The starting design is an antibody Fv whose heavy chain (HC) and light chain (LC) sit over a largely acidic patch of its target, large ribosomal subunit protein eL22 from Digenea. All the structures and binding effects described here are computed, and none has been measured.

Target sequence: MVVATAQKKKPQKPSGKKKQVHRFTIGCAPKVIDEDILDMVSLEKYLKERIKVNNKLNNLGKEVHIDHESNSVTVTANIPFSKRYLKYLTKKYLKRHKLRDFLRVVSKSKDSYELRFYNFETEDTDNEDED

Starting design: VH: DVQLQESGPSLVKPSQTLSLTCSVTGDSVTGATRSWIRKFPGNRLEYMGYVSIVGTTNYNPSLKSRISITRDTSKNQYYLDLNSVTTEDTATYYCANRLGVYWGQGTLVTVSA VL: DIVLTQSPATLSVTPGNSVSLSCRASQSVYTNFHWYQQKSHESPRLLIKYATTLLSGIPSRFRGRGRGTRFRLSINSVETEDFGMYFCQQGNGRPSTFGGGTKLEIK

Numbering is sequential along each chain, and residues without an HC or LC prefix belong to the target. HC T33 grips E35 through backbone and side-chain hydrogen bonds, while HC I53 and HC V54 rest against F117 and F102. Salt bridges join HC R98 to D36, LC R94 to D36 and D39, and LC K49 to D34. CDR-L1 lies along H68, E69 and S70.

What happens when HC R98Y, LC Y30I and LC T31L are made together? The mutant ranks worse than the start. HC R98 originally pairs with D36 and hydrogen-bonds to the D34 backbone, LC Y30 bonds to the H68 backbone, and LC T31 bonds to S70. The model cannot place the mutant reliably, so its contacts are unknown. Losing polar groups may matter, but no single edit can be blamed. The start remains the working design.

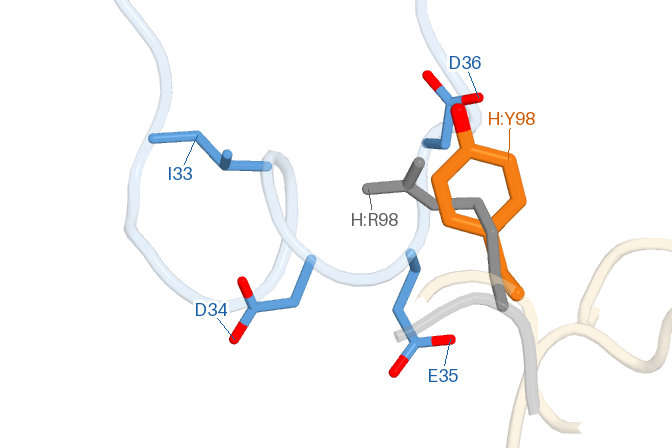
HC R98Y is overlaid on the earlier pose near I33, D34, E35 and D36, with the old side chain gray, the new one orange and target residues blue. Only one of the repeated predictions is pictured each time, with dashes for its possible hydrogen bonds; some don't hold up in repeat predictions, and the text doesn't count them.

What does LC N92L do on its own? Predicted binding is about the same. The CDR-L3 asparagine only grazes V41, H68 and S70, whereas leucine settles against S70, and HC Y50 gains a hydrogen bond to D36. However, the HC R98 salt bridge, the LC T31 bond to S70 and the packing of LC Y30 against H68 disappear. Gains and losses seem to cancel, and the edit is not kept.

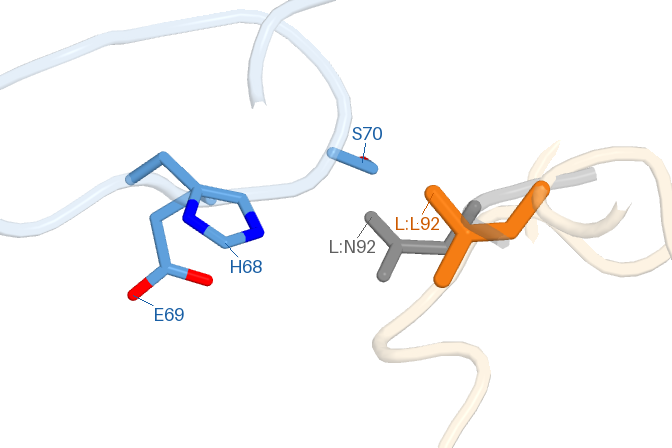
LC N92L is shown beside H68, E69 and S70.

How does a mutant with HC Y50D, HC I53F and LC N32S fare? The calculation disfavors it, and it is set aside. In the working design, HC Y50 bonds to the D36 backbone, HC I53 lies against E35 and F117, and LC N32 touches S70. No dependable arrangement emerges for the mutant. An aspartate near D36 could be repelled, and phenylalanine could be too bulky, but both ideas are conjecture.

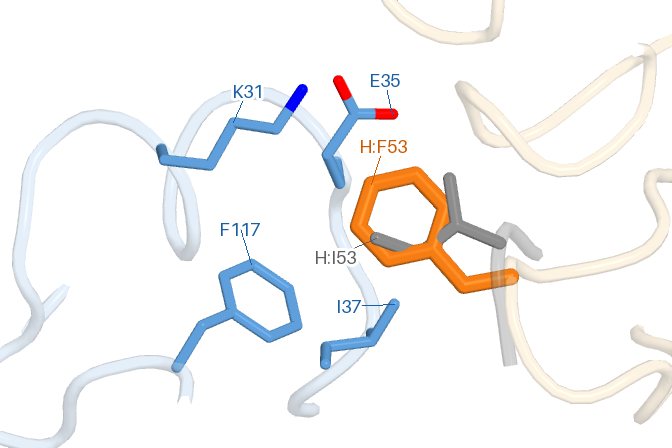
HC I53F is overlaid on the earlier pose among K31, E35, I37 and F117.

What if the only edit is LC Y30T? Predicted binding is far stronger, and this becomes the working design. Threonine gives up the tyrosine's hydrogen bond to the H68 backbone but still fits against H68 and E69. Elsewhere, HC Y50 adds packing and a hydrogen bond with D36, and LC Y50 meets S70. The smaller CDR-L1 side chain may let both chains seat more closely, outweighing the lost bond.

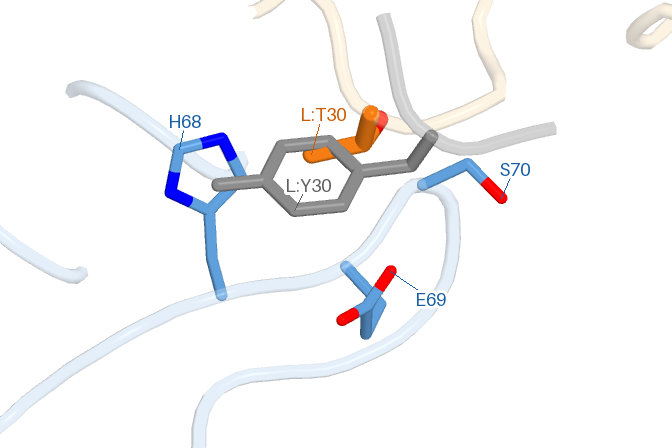
LC Y30T appears with H68, E69 and S70.

Does one extra carbon in CDR-H2, from HC V54I, make a difference? By the model, this mutant is more likely to bind, so the edit is carried forward. Valine contacts F102, while isoleucine reaches both F102 and I37. These residues offer a hydrophobic spot beside the acidic stretch, and the longer side chain probably covers it more fully.

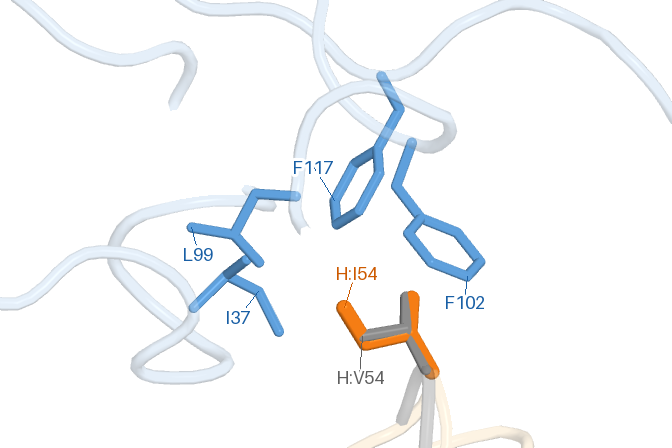
HC V54I is drawn among I37, L99, F102 and F117.

What follows from combining HC I54V, HC R98I and LC T30Y? The mutant ranks far worse and is dropped. HC V54 touches L99 and F102 but misses I37. HC I98 stays against D36, yet its side chain cannot make the arginine's hydrogen bonds to the I33 and D34 backbone. LC Y30 leaves H68 and E69 and merely brushes S70. LC N92 also loses a bond to H68, and LC R94 its packing against D39. Undoing both earlier gains could explain much of this, so the cost of HC R98I is unclear.

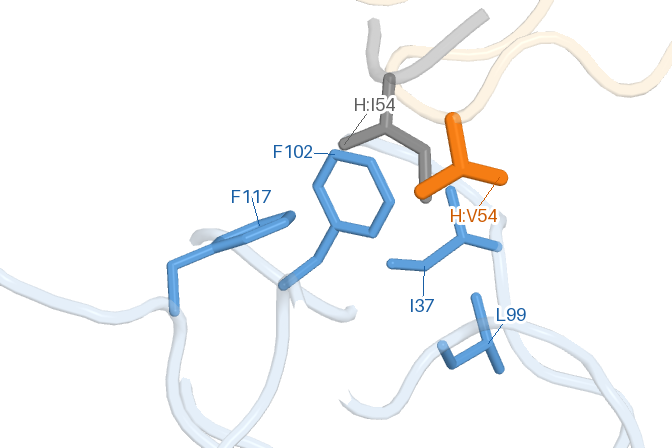
HC I54V is shown with I37, L99, F102 and F117.

Where do HC A32P, HC T33I and LC Y50F lead? Predicted binding is much weaker, and the working design stands. Before the edits, HC A32 hardly reaches E35, HC T33 holds it closely, and LC Y50 leans on S70. The mutant has no trustworthy modelled placement. Isoleucine removes a hydroxyl suited to E35, and proline may distort the neighboring CDR-H1 backbone, but neither possibility can be separated from the LC edit.

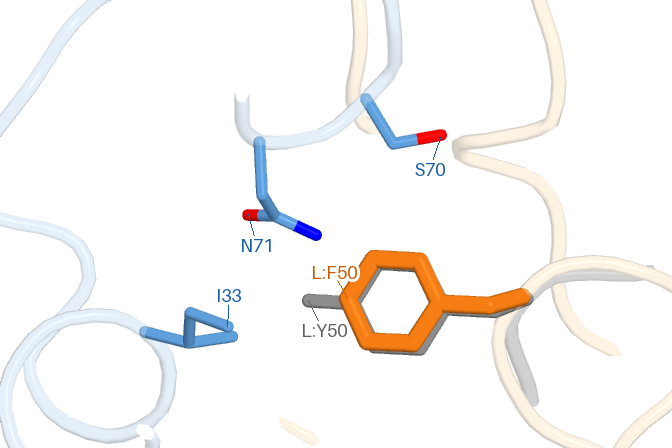
LC Y50F is shown near I33, S70 and N71.

How does CDR-H2 respond to HC Y50H, HC I53M and HC I54S? This mutant is less likely to bind, by the model, and is not kept. It docks differently. HC H50 retains packing and a hydrogen bond with D36 but lacks the tyrosine's bond to its backbone. HC M53 trades E35 and F117 for L38 and H97, and HC S54 leaves I37 and F102 to hydrogen-bond with D39. The new contacts apparently do not repay leaving the hydrophobic spot.

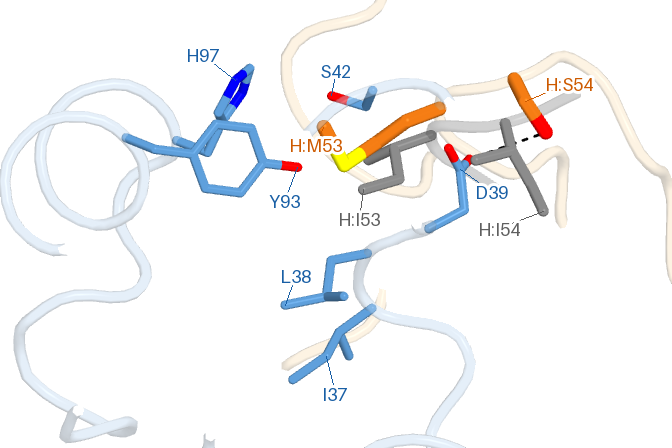
HC I53M and HC I54S appear near I37, L38, D39, S42, Y93 and H97, with the old binder overlaid on the new pose.

What about HC R98Y together with LC L55E and LC G93R? The calculation favors this mutant, and all three edits enter the working design. In CDR-H3, HC Y98 lies against D36 without the arginine's bonds to the target backbone. LC R93 reaches V41, where glycine had no lasting contact, while LC position 55 makes no stable contact before or after. LC T30 gains a bond to the S70 backbone, and LC Y50 shifts from S70 to rest on I33 and hydrogen-bond with D34. No edit can take sole credit. HC R98Y also appears in the first mutant, which shows how little a combined result says about one component.

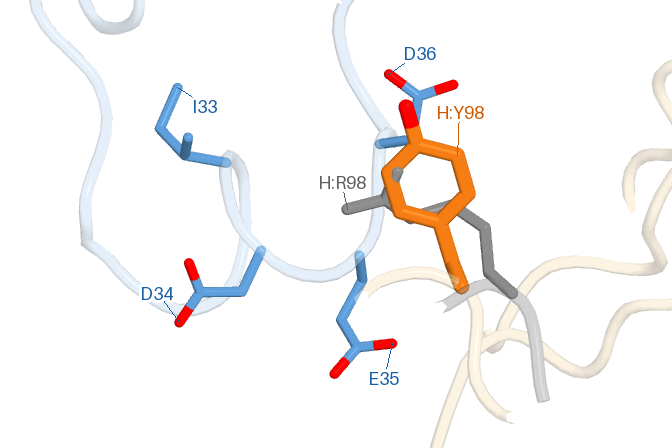
HC R98Y is drawn beside I33, D34, E35 and D36.

What comes of swapping that ring for a branched side chain, with HC Y98L? Predicted binding is weaker, so tyrosine stays. Leucine still touches D36 and adds E35, but LC Y50 loses its hydrogen bond to D34. A flat ring may suit this acidic surface better, or help hold neighboring residues in position.

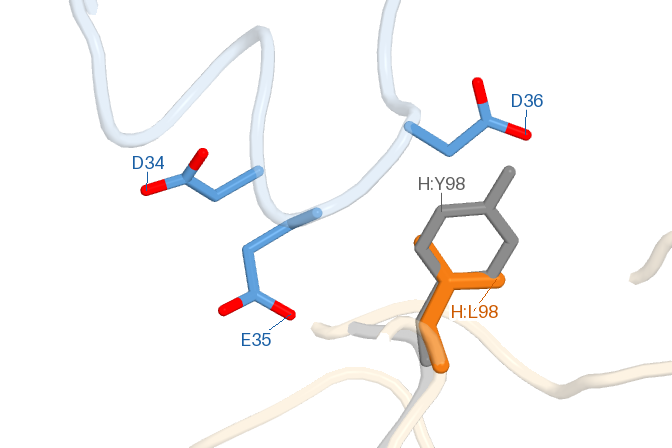
HC Y98L appears with D34, E35 and D36.

How does LC Y50E, in CDR-L2, compare? It ranks about level with the working design and is not adopted. Tyrosine rests on I33 and bonds to D34, whereas glutamate gives up both and hydrogen-bonds to S70. A serine hydroxyl is a suitable partner for a carboxylate, so the new bond may offset the losses.

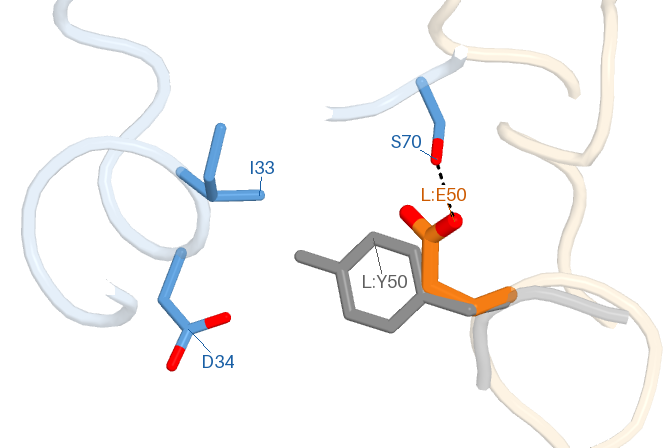
LC Y50E is shown with I33, D34 and S70.

What is the effect of HC I54V, HC Y98R and LC T30Y at this point? The mutant is strongly disfavored by the calculation and is discarded. HC V54 still touches I37 and F102, and HC R98 stays against D36 and regains a bond to the D34 backbone. LC Y30 bonds to the H68 backbone but lacks the threonine's packing against H68 and its bond to the S70 backbone. Nearby, LC T31 loses its bond to S70, and LC N92 its bond to H68. This fits the idea that tyrosine crowds the LC edge of the interface, though the other edits may contribute.

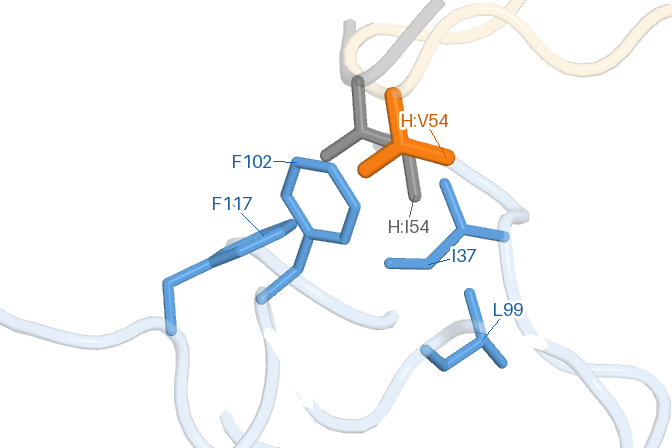
HC I54V is drawn beside I37, L99, F102 and F117.

What does a short amide do, as in LC Y50N? The mutant ranks worse and is left behind. Asparagine loses the tyrosine's contacts with I33 and D34 and finds no steady partner. LC T30 also loses its bond to the S70 backbone, although HC Y98 gains one to D36. Set beside the glutamate result, this suggests that the position needs enough reach to engage the target.

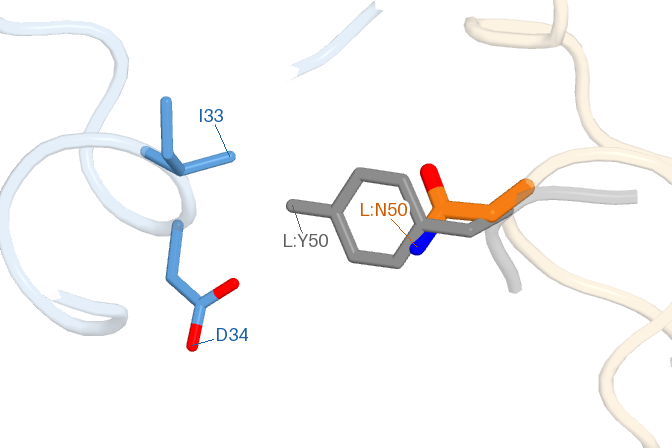
LC Y50N appears near I33 and D34.

Does ring size matter, as tested by HC Y98W? Predicted binding is essentially unchanged, and tyrosine is retained. Tryptophan lies against D36 just as tyrosine does. The site seems to accept either aromatic side chain, with no evident need for the tyrosine hydroxyl.

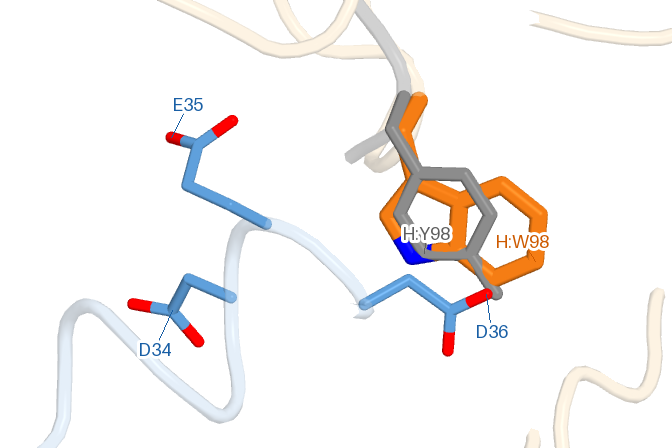
HC Y98W is shown beside D34, E35 and D36.

The best design overall carries HC V54I, HC R98Y, LC Y30T, LC L55E and LC G93R. It ranks far better than the start, and its interface is predicted with confidence.

Final design: VH: DVQLQESGPSLVKPSQTLSLTCSVTGDSVTGATRSWIRKFPGNRLEYMGYVSIIGTTNYNPSLKSRISITRDTSKNQYYLDLNSVTTEDTATYYCANYLGVYWGQGTLVTVSA VL: DIVLTQSPATLSVTPGNSVSLSCRASQSVTTNFHWYQQKSHESPRLLIKYATTLESGIPSRFRGRGRGTRFRLSINSVETEDFGMYFCQQGNRRPSTFGGGTKLEIK

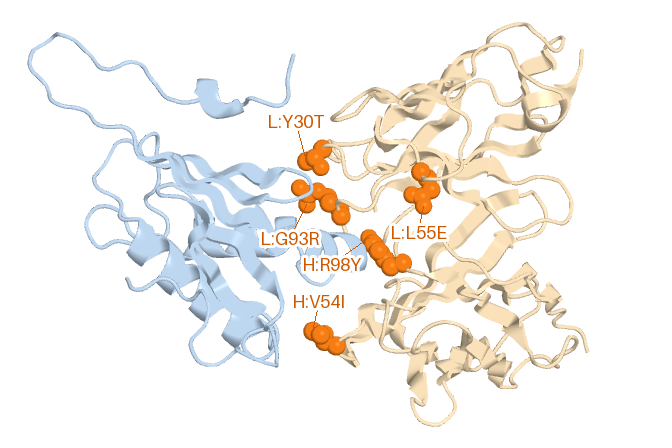
The whole final complex shows the target in pale blue and the binder in pale orange, with side chains that differ from the start as orange spheres.

For this target, the predictions favor a binder that surrounds the acidic stretch with hydrogen-bond donors and positive charge: HC T33 at E35, HC Y50 at D36, and LC R94 at D36 and D39. Beside these, they favor hydrophobic side chains at HC 53 and HC 54 to cover I37, F102 and F117, with isoleucine preferred over valine at HC 54. Along H68 to S70, the clearest preference is for threonine over tyrosine at LC 30, accompanied by hydrogen bonds from LC T31 and LC N92 and a salt bridge from LC R67 to E69. Tyrosine or tryptophan serves at HC 98, and tyrosine or glutamate at LC 50. The separate value of LC E55 and LC R93 is unresolved.

The predictions advise against tyrosine at LC 30, leucine at HC 98 and asparagine at LC 50. On the weaker evidence of combined edits, they also disfavor disturbing the loop that grips E35, or putting acidic or small polar side chains at the CDR-H2 contact positions.